# Tuning a minibinder against a bacterial GTP pyrophosphokinase

The binder covers a mostly helical surface of a bacterial GTP pyrophosphokinase, where leucine, isoleucine and alanine side chains lie among charged residues. The target sequence may be just one domain of the enzyme.

Target: MTQTLERAIAIAATAHAGQLDKGGAPYILHPLKVMLRMSSLEERIVAVLHDVVEDCGISLEDLRKEGFSEAVLAAIEAVTKVPGESYEDFVERAAQNPIGRVVKLADLEENSDLSRIASPSWEDLERIEKYRRAIGRLRA

Starting minibinder, 94 residues: SEEEELREFMKRVKRIGEKASEEVNKEEGIDIAAHLPISPNLFFAVLIAVAMGVLGIAKEKLVKLSDEELKEVLREAYLQLVKEYREEERRKSQ

Every structure and outcome here is a computer prediction, with binding judged from a modelled interface and never measured. Each mutant is built on the best design so far, called the parent, and compared with it.

## 1. V50L

V50, on the binder's helix 2, rests against target L29. What does the extra carbon of V50L do?

It is expected to hurt badly, and the mutant has no reliable placement on the target. Leucine may be too long for the space that valine fills.

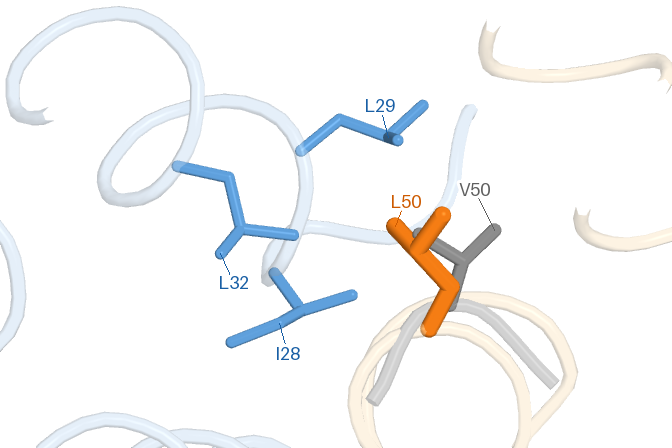
V50L on the parent's pose, with the old side chain gray, the new one orange, and target I28, L29 and L32 blue. Here and below, any dashes link polar atoms that lie close in one sampled model; the description keeps to bonds found in a majority of the models.

## 2. L42M

Also on helix 2, L42 lies against target L5, E6 and I9. How does L42M, a swap between hydrophobic residues, fare?

It is predicted to be very harmful, leaving the binding mode uncertain. Methionine is longer and more flexible, so shape may matter here more than hydrophobicity.

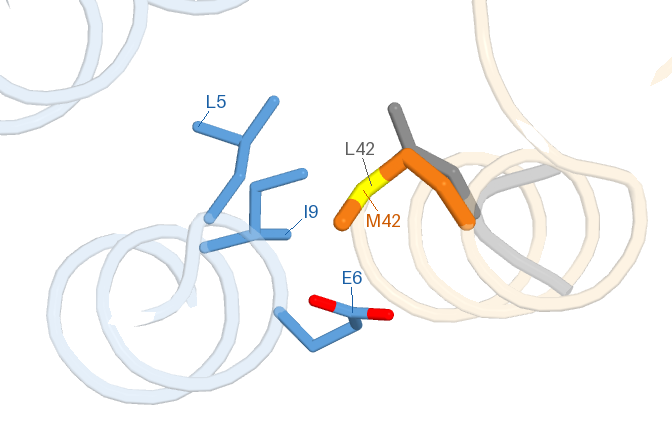
L42M beside target L5, E6 and I9.

## 3. Q80I

Q80, on the binder's helix 4, touches target L29. Does Q80I suit this nonpolar neighbor?

The substitution is expected to hurt greatly. No dependable complex emerges, perhaps because isoleucine branches next to the backbone and fits this helical site awkwardly.

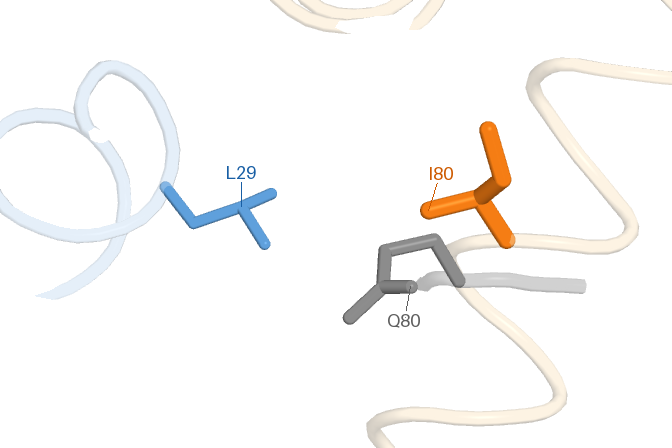
Q80I beside target L29.

## 4. L42F+R91N

Binder L42 meets target L5, E6 and I9, while R91 on helix 4 forms a salt bridge with target E110 near the like-charged R37. What follows from L42F+R91N?

The pair is predicted to be very harmful, with no trustworthy placement. The ring may crowd its neighbors, and asparagine cannot form a salt bridge, but this mutant alone cannot separate the effects.

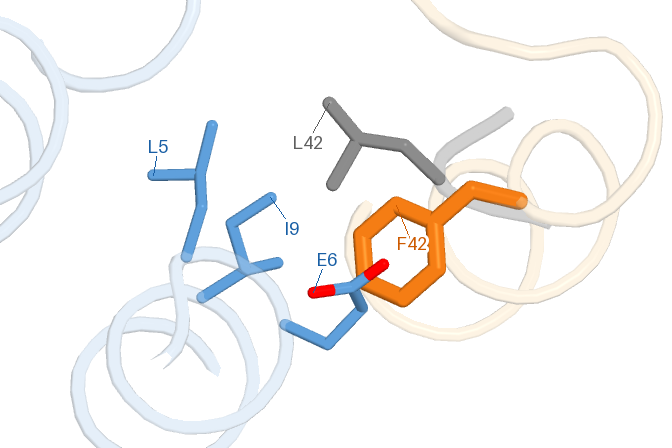
L42F on the parent's pose, near target L5, E6 and I9.

## 5. L42R

One of the target residues touching binder L42 is the acidic E6. What happens when L42R brings a positive charge beside it?

Arginine is expected to hurt severely, and the binder's position becomes uncertain. Its length, next to the target's nonpolar L5 and I9, may outweigh any attraction.

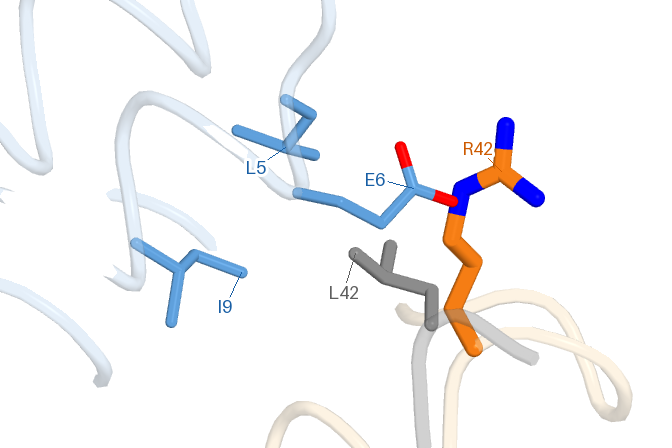
L42R on the parent's pose, near target L5, E6 and I9.

## 6. L42F

L42F alone puts a ring where leucine meets target L5, E6 and I9. How does it fare with binder R91 intact?

Again it is predicted to be very harmful, without a credible complex. Phenylalanine is thus enough to account for mutant 4, plausibly through its bulk.

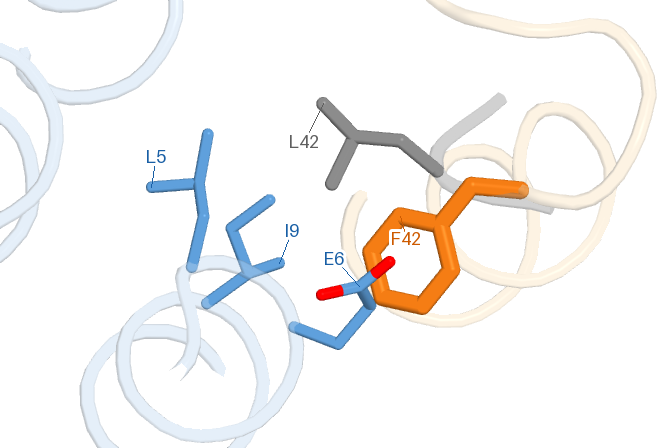
L42F overlaid on the parent's pose, with target L5, E6 and I9.

## 7. E84T+R91V

On the binder's helix 4, E84 touches target L29 and forms a salt bridge with target K33, while R91 pairs with target E110 close to R37. What does removing both charges with E84T+R91V do?

It is expected to hurt a great deal, and no clear binding mode remains. Lost salt bridges could be responsible, as could placing two β-branched residues in a helix.

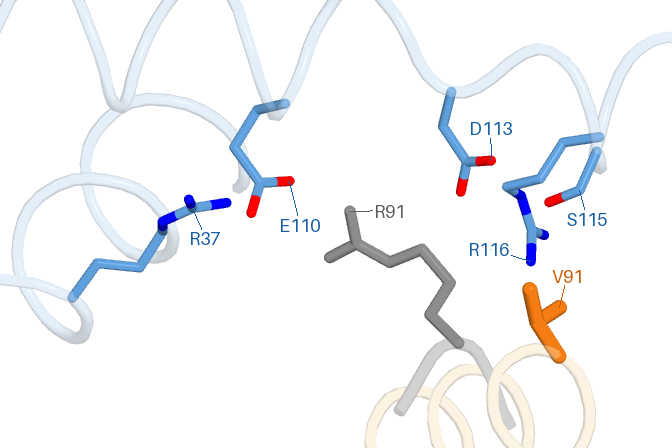
R91V among target R37, E110, D113, S115 and R116.

## 8. A49I

A49, on the binder's helix 2, only grazes target I9, A13, I28 and L32. Does A49I suit this hydrophobic patch?

Isoleucine is predicted to be highly harmful, and the mutant cannot be placed with confidence. The light contacts of alanine may mark a gap too shallow for a larger residue.

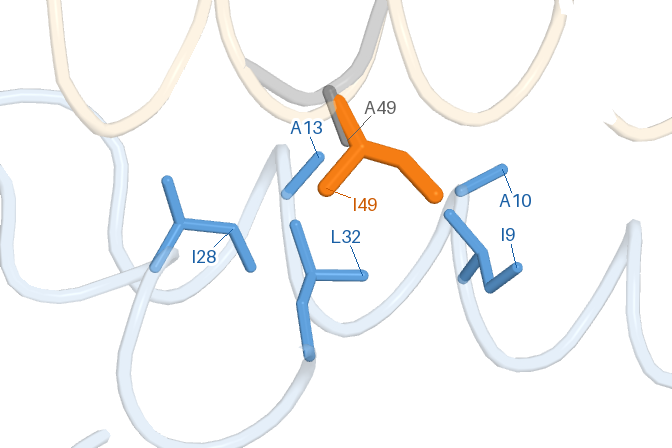
A49I on the parent's pose, near target I9, A10, A13, I28 and L32.

## 9. L42S+A49Q

Binder L42 sits against target L5, E6 and I9, and binder A49 skims the patch around target A13. What if L42S+A49Q makes both polar?

Together they are expected to hurt badly. The binder shifts to a different pose, where S42 hydrogen bonds to the backbone of target S112 and L114, and Q49 meets target L125, E126 and E129. Glutamine may fit the original nonpolar patch poorly, though neither substitution is isolated.

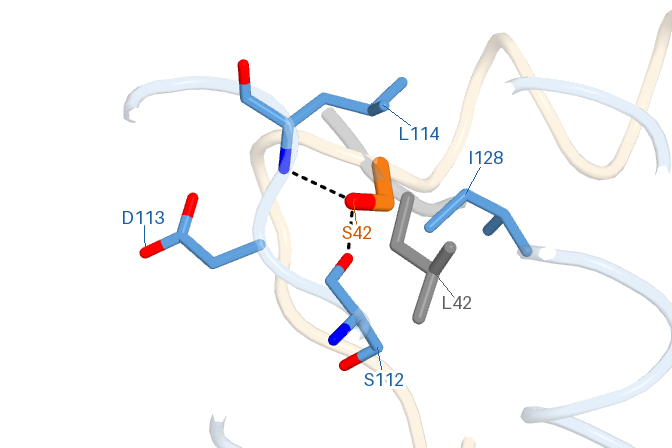
L42S near target S112, D113, L114 and I128, with the parent laid onto the mutant's pose.

## 10. A45L

A45, on the binder's helix 2, hardly reaches target E6 and I9. What does the longer side chain of A45L bring?

It is predicted to be harmful, though less so than the earlier substitutions. L45 does settle against E6 and I9, and binder I38, A49 and V54 gain contacts with target L36, L32 and P26, respectively. However, binder L42 loses target I9 and binder V50 loses target L29, which suggests that the new leucine displaces useful packing.

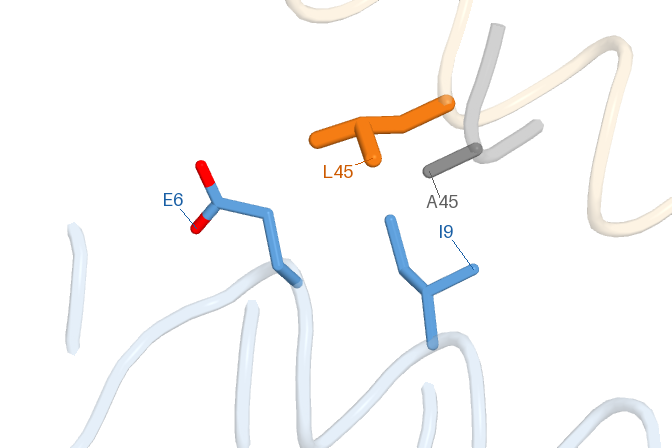
A45L beside target E6 and I9.

## 11. L42S+A45H

The parent is still the starting design, with L42 against target L5, E6 and I9, and A45 brushing the last two. How does L42S+A45H, shrinking one and enlarging the other, turn out?

The pair is expected to help, and this mutant becomes the parent. S42 hydrogen bonds to target E6 through both side chain and backbone, while H45 lies against target E6 and I9. Binder L36 and I38 now meet the target's L36, and binder A49 meets target A13. Serine may make room for histidine one helical turn away, but neither can be credited alone.

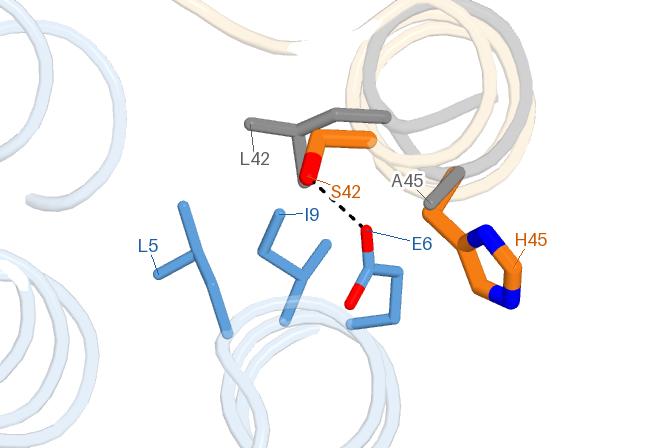
L42S+A45H beside target L5, E6 and I9.

## 12. V46K+Q80F

Binder V46 rests on target L32, and binder Q80 on target L29. What comes of adding a charge and a ring with V46K+Q80F?

The combination is predicted to be very harmful and yields no reliable complex. Burying lysine against leucine is a likely cost, although phenylalanine may contribute.

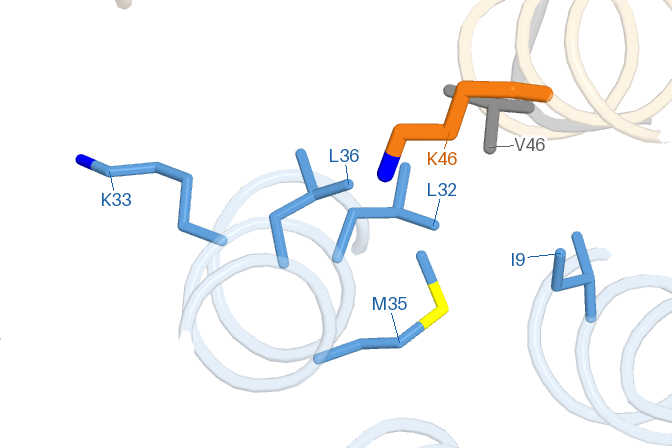
V46K on the parent's pose, near target I9, L32, K33, M35 and L36.

## 13. V54W+E87D

In the parent, V54 on helix 2 touches target P26, and E87 on helix 4 just reaches target R116. What is the effect of V54W+E87D?

It is expected to hurt greatly. W54 still touches P26, while the shorter D87 has no consistent target partner. These modest contact changes do not explain so large an effect.

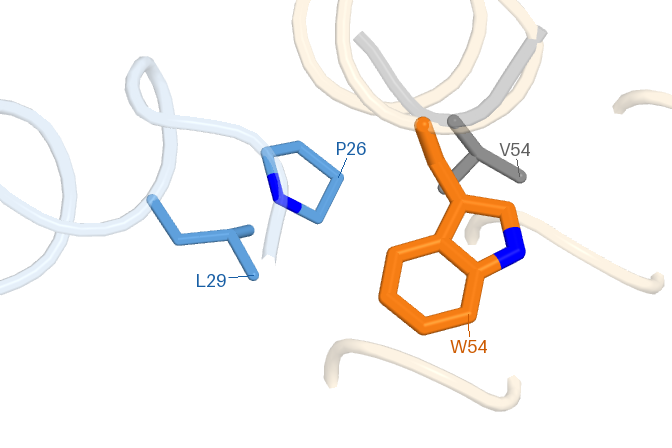
V54W beside target P26 and L29.

## 14. Q80L

Binder Q80 still leans on target L29. How does Q80L fare at this position?

Leucine is predicted to be helpful, and it joins L42S+A45H in the parent. L80 contacts target P26 instead of L29, while binder S42 loses its backbone hydrogen bond to target E6. Leucine may offer a nonpolar surface that suits a helix better than isoleucine does, though Q80I was tried in a different parent.

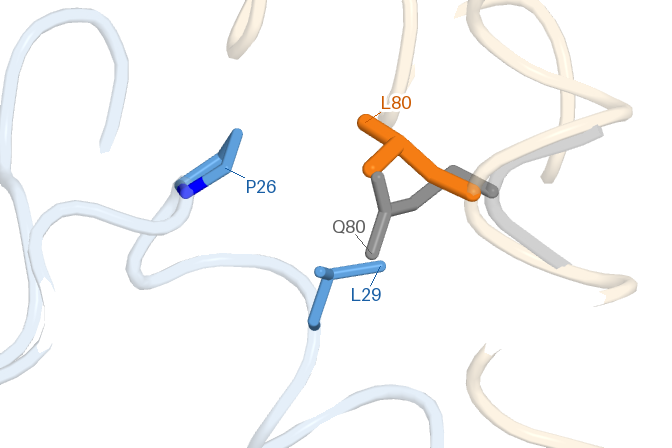
Q80L beside target P26 and L29.

## 15. H45K

Binder H45 covers target E6 and I9. What does H45K do next to that glutamate?

Lysine is expected to hurt severely, leaving no dependable placement. The compact histidine ring may provide packing that a flexible, charged chain cannot.

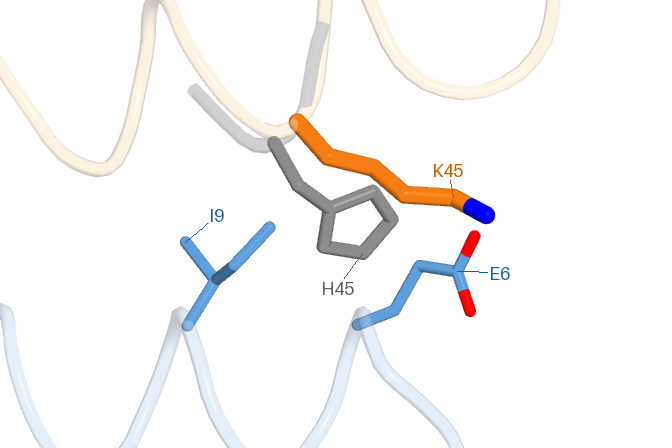
H45K on the parent's pose, near target E6 and I9.

## 16. N41K+E84Q

N41, on the binder's helix 2, hydrogen bonds to target E6, and binder E84 now forms salt bridges with target K33 and R116. What happens when N41K+E84Q makes the binder more positive?

The change is predicted to be harmful. K41 touches E6 without the hydrogen bond, and Q84 meets target L29 and hydrogen bonds to K33. The salt bridges at position 84 vanish, as does the one between binder R91 and target E110, so weaker charge pairing is a plausible cause.

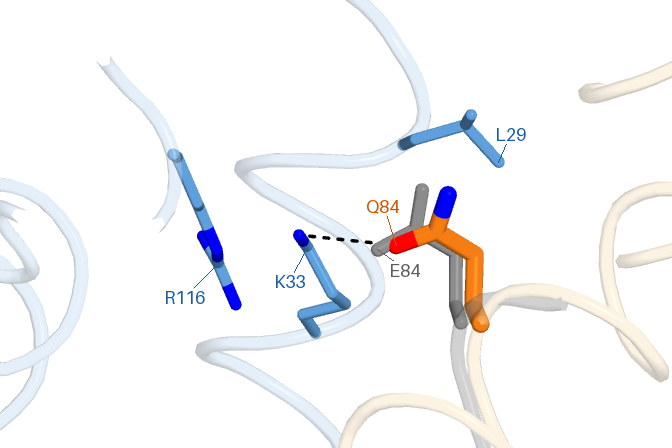
E84Q beside target L29, K33 and R116.

## 17. A49Y

Binder A49 now sits against target A13. How does the aromatic ring of A49Y do there?

Tyrosine is expected to hurt badly, and the binding mode becomes uncertain. As with isoleucine and glutamine, the likely problem is a lack of room.

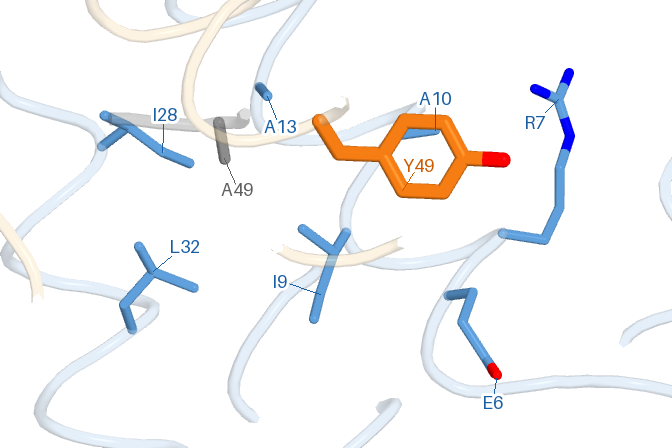
A49Y among target I9, A10, A13, I28 and L32.

## 18. S42K+G56T

Binder S42 hydrogen bonds to target E6, and G56, in a binder loop, lightly brushes target G18. What results from S42K+G56T?

The pair is predicted to be very harmful, with no convincing placement. Lysine may be too long, like arginine at this position, or threonine may strain a loop that relies on glycine's flexibility.

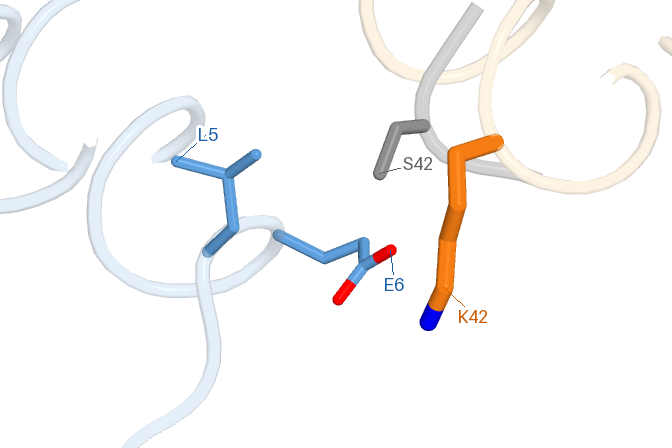
S42K on the parent's pose, near target L5 and E6.

## The resulting design

The best design is mutant 14, which carries L42S+A45H+Q80L. It is predicted to bind far better than the starting design, and its interface is modelled with confidence.

Final sequence: SEEEELREFMKRVKRIGEKASEEVNKEEGIDIAAHLPISPNSFFHVLIAVAMGVLGIAKEKLVKLSDEELKEVLREAYLLLVKEYREEERRKSQ

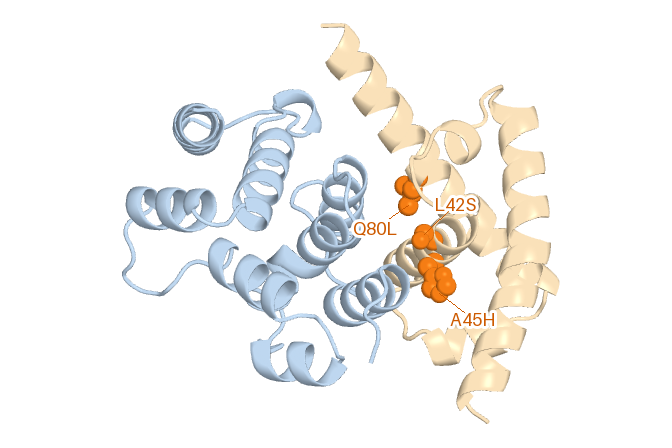
The final complex, with the target pale blue, the binder pale orange, and the side chains of L42S+A45H+Q80L as orange spheres.

## What this target wants from a binder

The predictions favor a closely fitted helix 2. At one end, binder N41 and S42 offer short hydrogen-bonding side chains to target E6, while the H45 ring covers target E6 and I9. Farther along, the face is nonpolar: binder V46 and V50 meet target L32 and L29, the small A49 meets target A13, and M52 meets target A13 and T14. The binder's loop residues L36, P37 and I38 gather on target L36, with P37 adding a backbone hydrogen bond to target R44.

On helix 4, the predictions favor leucine at position 80 against target P26, followed by complementary charges. Binder E84 pairs with target K33 and R116, E87 with target R116, E88 with target R37, and R91 with target E110.

They disfavor enlarging binder positions 49 and 50, and placing long or aromatic side chains at 42. Mutants that neutralize binder E84 or R91 also fare worse, although each carries a second substitution. Opposite charge alone appears insufficient near target E6, since every mutant with lysine or arginine at binder position 41, 42 or 45 is predicted to bind less well than its parent.